# Refining a minibinder against NADH-quinone oxidoreductase subunit E

The starting design is a 69-residue minibinder that rests its second and third helices on NADH-quinone oxidoreductase subunit E. All structures and effects on binding described here are computed, and none has been checked by experiment.

Target sequence: MTLDTKSFAEVVNTILAKYENDAAMLVGILQDIQSELNYLPRECLVMVSEGLDIPLSRVYSVSTFFKAFSLKPRGRHSLHVCMGTACHVRGAEKVLDKLQTELCLCAGETSPDMKFTLETVNCVGACALGPVVVVDGEYAGQVTTDKVKSILEGCK

Starting binder: GSKKERLKALKRLVKKLIKKGKLSKQEADNLISFMESLEELPESDDDKFYENAPELKGYIKRLIRKYSQ

Binder residues Phe34, Ser37, Leu38, Leu41, Asn52 and Leu56 gather around the target's Phe65 and Phe66. Nearby, binder Asn30 and Tyr59 hydrogen-bond to target Gln31, while binder Glu40, Glu55 and Arg62 form salt bridges. Each candidate edits the incumbent, the best binder so far, and is compared with it.

## Helices 2 and 3 and the connecting loop

Asp29Phe/Glu55Tyr ranks higher than the start and becomes the incumbent. Asp29 has no steady partner, whereas phenylalanine lies against target His80, Val134, Gly137 and Tyr139. In helix 3, Tyr55 gives up a salt bridge to target Arg58 but still packs against it and Val62, and also reaches Ala23, Ala24, Leu26 and Val27. Both rings probably bury more nonpolar surface, though their contributions cannot be separated.

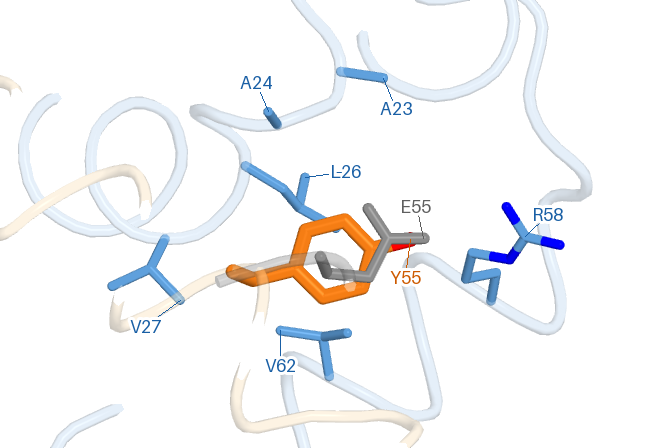
Glu55Tyr, with the old side chain gray, the new one orange, and target Ala23, Ala24, Leu26, Val27, Arg58 and Val62 blue. Only one of the repeated predictions is pictured each time, with dashes for its possible hydrogen bonds; some don't hold up in repeat predictions, and the text doesn't count them.

Asn30Asp/Leu41Phe/Tyr59Asn is predicted to be very harmful. Positions 30 and 59 keep their hydrogen bonds to target Gln31 but no longer pack against it, and Asn59 also loses target Gly28. Phe41, in the loop, meets target Phe65 just as leucine does. Hydrogen bonds alone may be a poor substitute for close packing here.

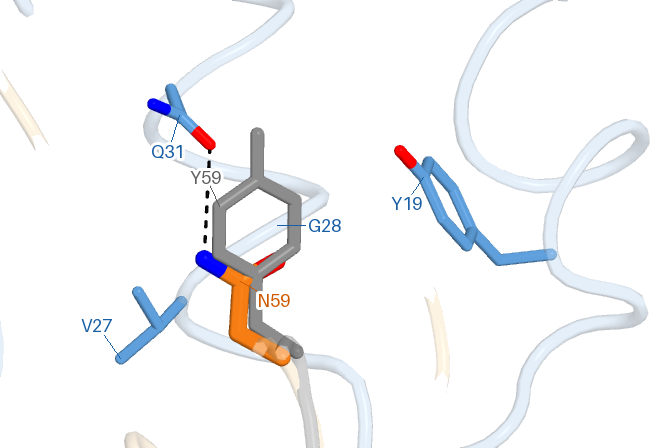
Tyr59Asn beside target Tyr19, Val27, Gly28 and Gln31.

Leu38Ile/Glu40Val/Leu56Phe ranks lower. Ile38 adds contact with target Phe66, which position 56 continues to touch, but Val40 cannot replace glutamate's salt bridge to target Lys67 or its hydrogen bond to Asn122. Either those losses or the reshaped hydrophobic side chains could be responsible.

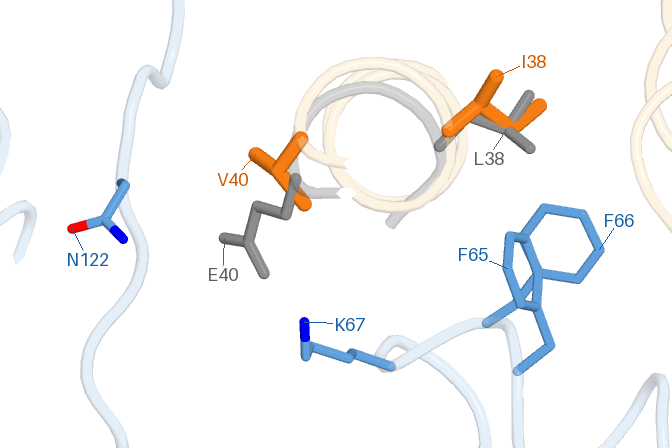
Leu38Ile and Glu40Val with target Phe65, Phe66, Lys67 and Asn122.

Phe29Tyr/Ser33Ala/Asn52Asp also falls below the incumbent. Tyr29 loses touch with target Gly137, while Ala33 settles against target Lys67. Asp52 keeps asparagine's neighbors, target Phe65 and Phe66, and placing a charge against those rings may be costly.

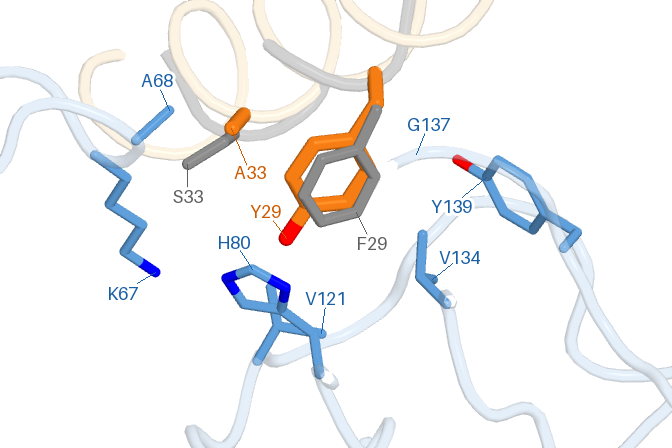
Phe29Tyr and Ser33Ala near target Lys67, Ala68, His80, Val134, Gly137 and Tyr139.

Phe34Val/Leu41Tyr ranks far lower. Binder Phe34 spans target Val27, Gln31, Phe66, Ala68 and Phe69, and the shorter valine misses Ala68 and Phe69. Tyr41 finds no partner beyond target Phe65. An underfilled pocket is a plausible cause, although the loop edit may contribute.

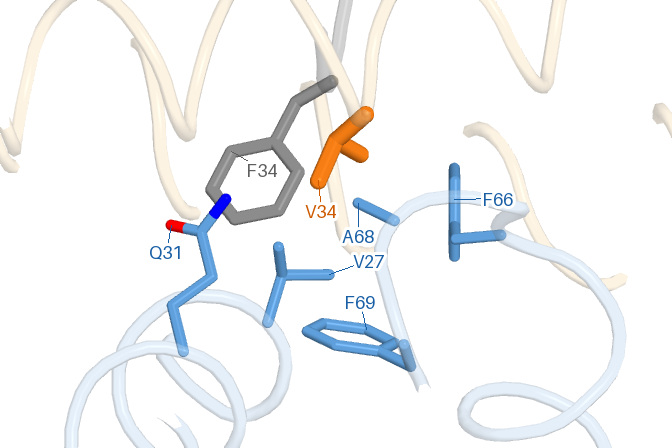
Phe34Val among target Val27, Gln31, Phe66, Ala68 and Phe69.

## Helix 2 along the target's loops

Glu36Arg/Glu51Gln is predicted to be harmless but brings no gain, so the incumbent stays. Arg36 exchanges glutamate's contacts with target Val121 and Asn122 for a hydrogen bond to the Cys123 backbone. Position 51, which only grazes target Ser61, loses that contact. Neither site seems to require a negative charge.

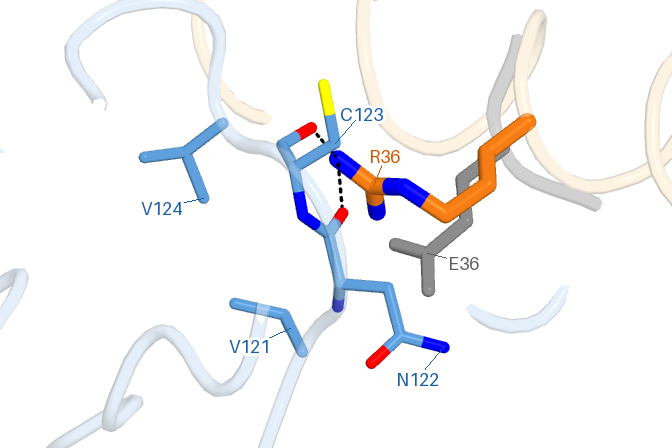
Glu36Arg alongside target Val121, Asn122, Cys123 and Val124.

With Ser37Lys/Leu41Ile, the design ranks lower. Both positions still touch target Phe65, but Lys37 loses serine's hydrogen bond to the backbone of target Lys67. It also brings a positive charge near that lysine, which is probably unfavorable.

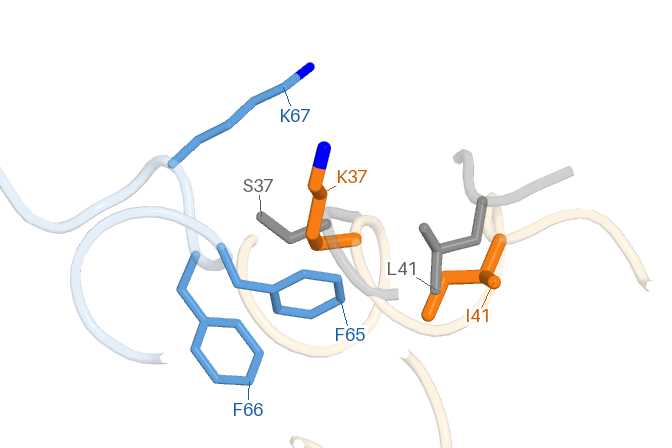
Ser37Lys and Leu41Ile with target Phe65, Phe66 and Lys67.

Gln26Phe/Glu36Asp/Leu38Tyr is predicted to do great harm. Phe26, like the glutamine, only skims the target near Gly137. The shorter Asp36 keeps its backbone hydrogen bond to target Asn122 but loses the other bond there and its contact with Val121. Tyr38 adds target Phe66 to Phe65. These modest changes do not clearly explain so large a drop.

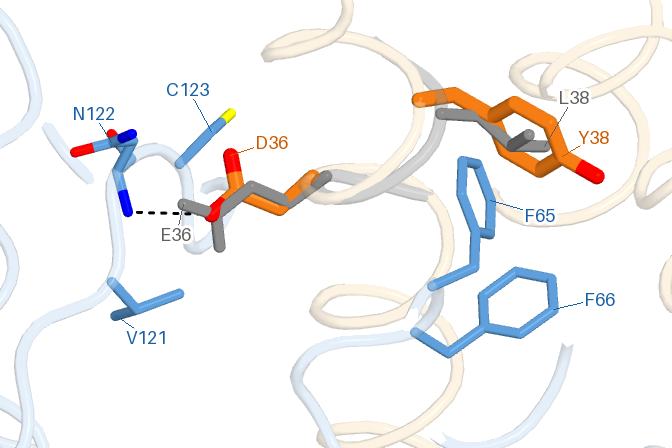
Glu36Asp and Leu38Tyr near target Phe65, Phe66, Val121, Asn122 and Cys123.

## The surface around target Val27 and Arg58

Phe34Tyr/Tyr55Arg/Arg62Lys ranks level with the incumbent and is not adopted. Tyr34 preserves most of phenylalanine's packing and hydrogen-bonds to target Gln31. Arg55 loses the patch from target Ala23 to Val27 and sits near the like-charged Arg58. Lys62 trades a hydrogen bond to the target's Lys18 backbone for a salt bridge with Asp22. Gains and losses may cancel.

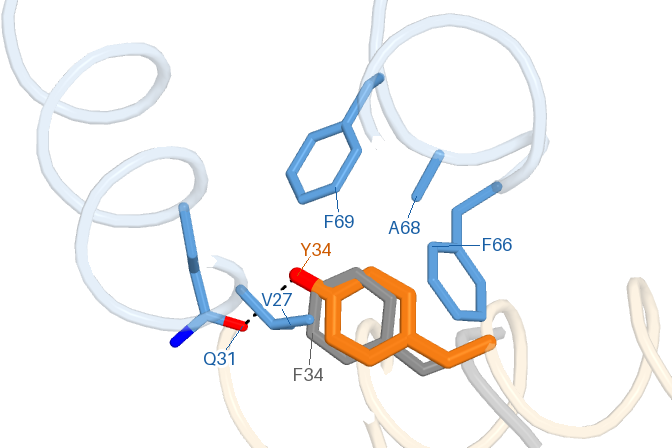
Phe34Tyr with target Val27, Gln31, Phe66, Ala68 and Phe69.

Phe34Met/Tyr55Asp is predicted to be harmful. Methionine retains the ring's partners except target Gln31. Asp55 forms a salt bridge to target Arg58 but gives up all of tyrosine's packing, suggesting that charge pairing does not make up for the surface left uncovered.

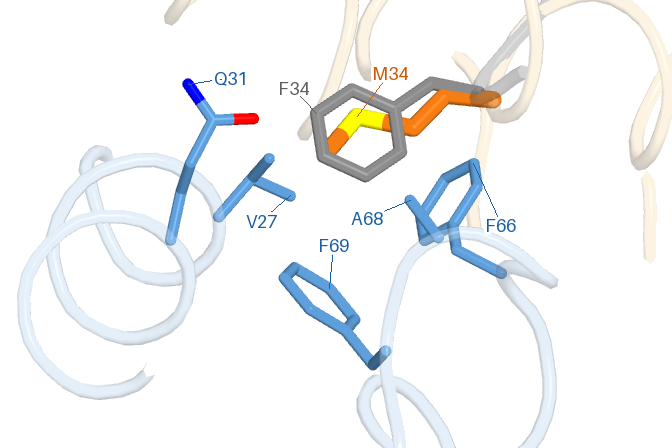
Phe34Met against target Val27, Gln31, Phe66, Ala68 and Phe69.

## Around target Asn122 and Phe65

Glu36Tyr/Glu40Leu ranks far below the incumbent. The original glutamates both hydrogen-bond to target Asn122, and Glu40 pairs with target Lys67. Replacing both with greasier side chains may suit this polar edge poorly, but the modeled placement is too uncertain to assign new contacts.

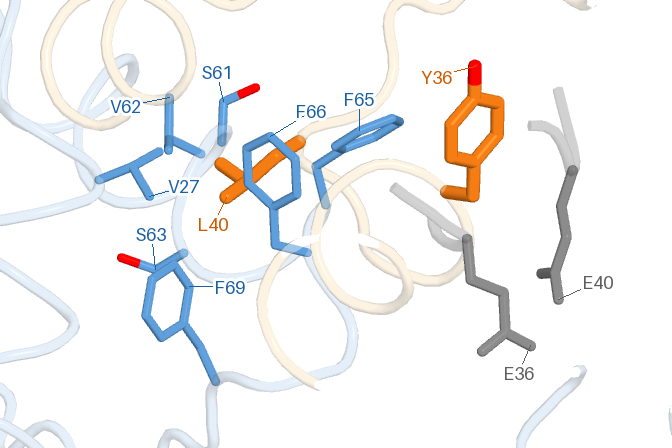
Glu36Tyr/Glu40Leu laid onto the earlier design's pose, with target Val27, Ser61, Val62, Ser63, Phe65, Phe66 and Phe69.

Glu40Ser/Asn52Leu leaves the ranking essentially unchanged and is set aside. Ser40 loses the links to target Lys67 and Asn122, while Leu52 keeps target Phe65 and swaps Phe66 for Val62. The Glu40 salt bridge thus appears dispensable, at least alongside a leucine that may compensate.

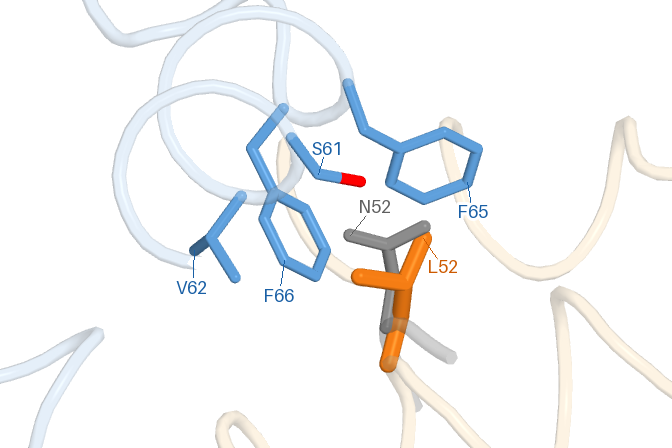
Asn52Leu near target Ser61, Val62, Phe65 and Phe66.

Ser33Gly/Asn52Leu/Arg62Tyr ranks lower. Leu52 sits much as before, adding target Ser61. Gly33 loses serine's faint contact with target Lys67 and Ala68, and Tyr62 keeps target Tyr19 and Met25 but drops the bond to Lys18. Since the leucine was just tolerated, suspicion falls on the other edits, including glycine's tendency to destabilize helices.

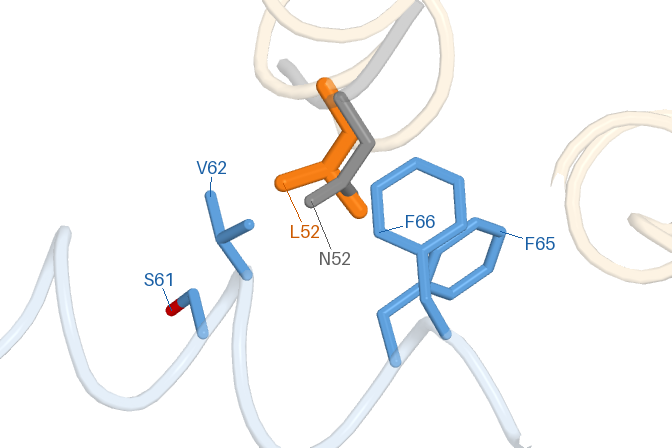
Asn52Leu with target Ser61, Val62, Phe65 and Phe66.

The prediction for Phe34Tyr/Leu41Phe/Arg62Gln is harmful. Tyr34 keeps all of phenylalanine's partners and again bonds to target Gln31. Gln62 loses the bond to target Lys18, and Phe41 still touches only target Phe65. Tyr34 was tolerated earlier, so the other edits are likelier causes.

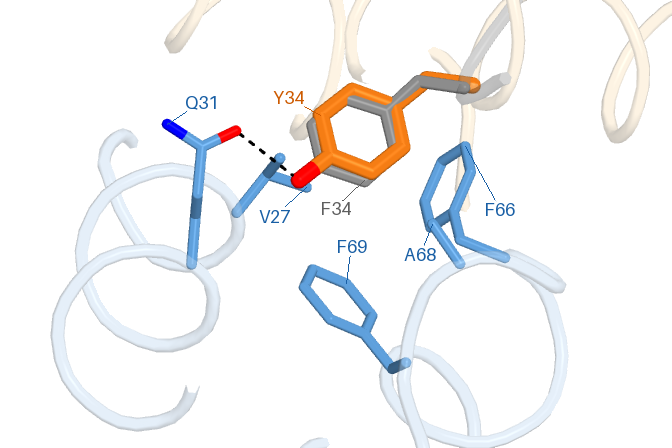
Phe34Tyr surrounded by target Val27, Gln31, Phe66, Ala68 and Phe69.

Leu41Tyr/Tyr55Arg ranks far lower. The binder shifts, neither new side chain holds a steady contact, and binder Asn30 parts from target Gln31. Arg55 appeared in an earlier harmless combination, so Tyr41, or the pairing of the two, may be what dislodges the binder.

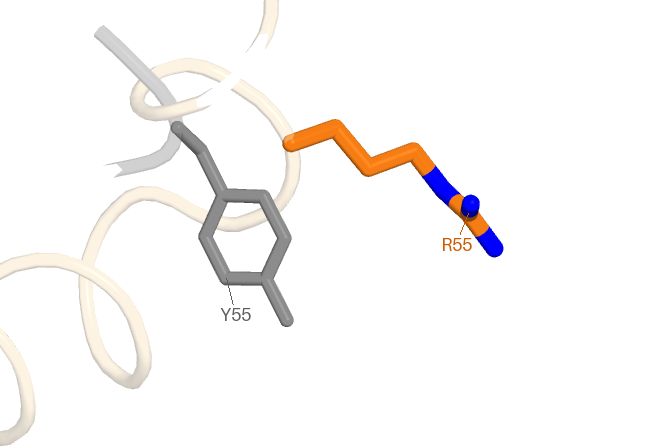
Tyr55Arg, with the old binder laid onto the new pose and no target residue close enough to draw.

## Beside target Lys67 and Lys18

Gln26Met/Ser33Met/Ser37Asp is predicted to be helpful and becomes the incumbent. Met26 rests on target Asp136, which glutamine only brushes. Met33 extends well beyond serine to pack against target Lys67, Ala68, His80 and Val121. Asp37 keeps serine's packing and its hydrogen bond to the target's Lys67 backbone, and adds a salt bridge to that lysine. Fuller packing and complementary charge probably help, though no edit is tested alone.

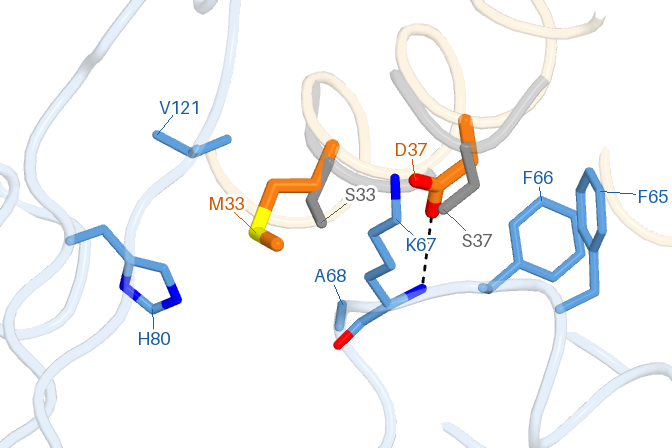
Ser37Asp and Ser33Met with target Phe65, Phe66, Lys67, Ala68, His80 and Val121.

Leu38Met/Glu51Asn/Arg62Gln is predicted to be harmless, with no advantage over the new incumbent. Met38 adds target Phe66, and Asn51 remains peripheral. Gln62 stays against target Tyr19 and Met25 without bonding to Lys18, so that bond seems optional.

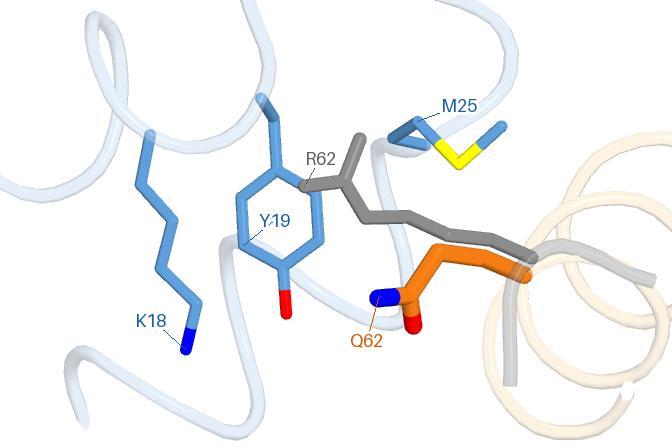
Arg62Gln beside target Lys18, Tyr19 and Met25.

## The complete interface

The best design carries Gln26Met/Asp29Phe/Ser33Met/Ser37Asp/Glu55Tyr. It ranks far higher than the start, and its interface is predicted with confidence.

Final binder: GSKKERLKALKRLVKKLIKKGKLSKMEAFNLIMFMEDLEELPESDDDKFYENAPYLKGYIKRLIRKYSQ

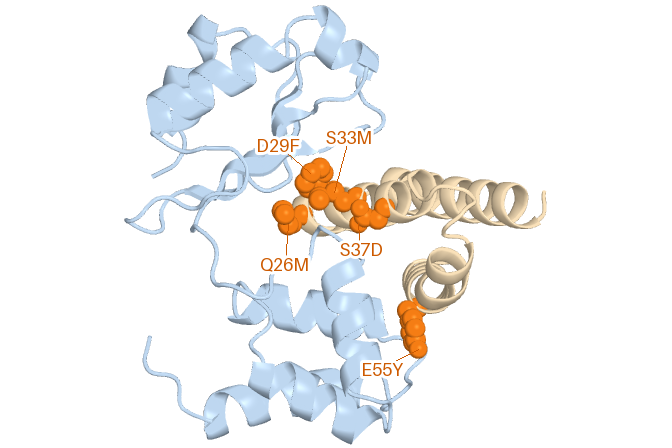
The final complex, with the target pale blue, the binder pale orange and side chains that differ from the start as orange spheres.

Because the edits come in groups, preferences at single positions remain inferences. The predictions favor broad nonpolar coverage: an aromatic ring at binder position 34 against target Val27, Phe66 and Phe69, Phe29 and Met33 toward target His80, Tyr55 across the patch from target Ala23 to Val62, and Tyr59 beside target Gln31. They also favor a short acidic side chain at 37, facing target Lys67, and leucine at 41, where every candidate with a replacement ranks lower. Positions 36, 40, 51 and 62 accept some other polar residues.

The predictions argue against shrinking the rings at 34 or 59, putting an aromatic residue at 41, placing a positive charge at 37, or stripping the polar contacts from 36 and 40 together.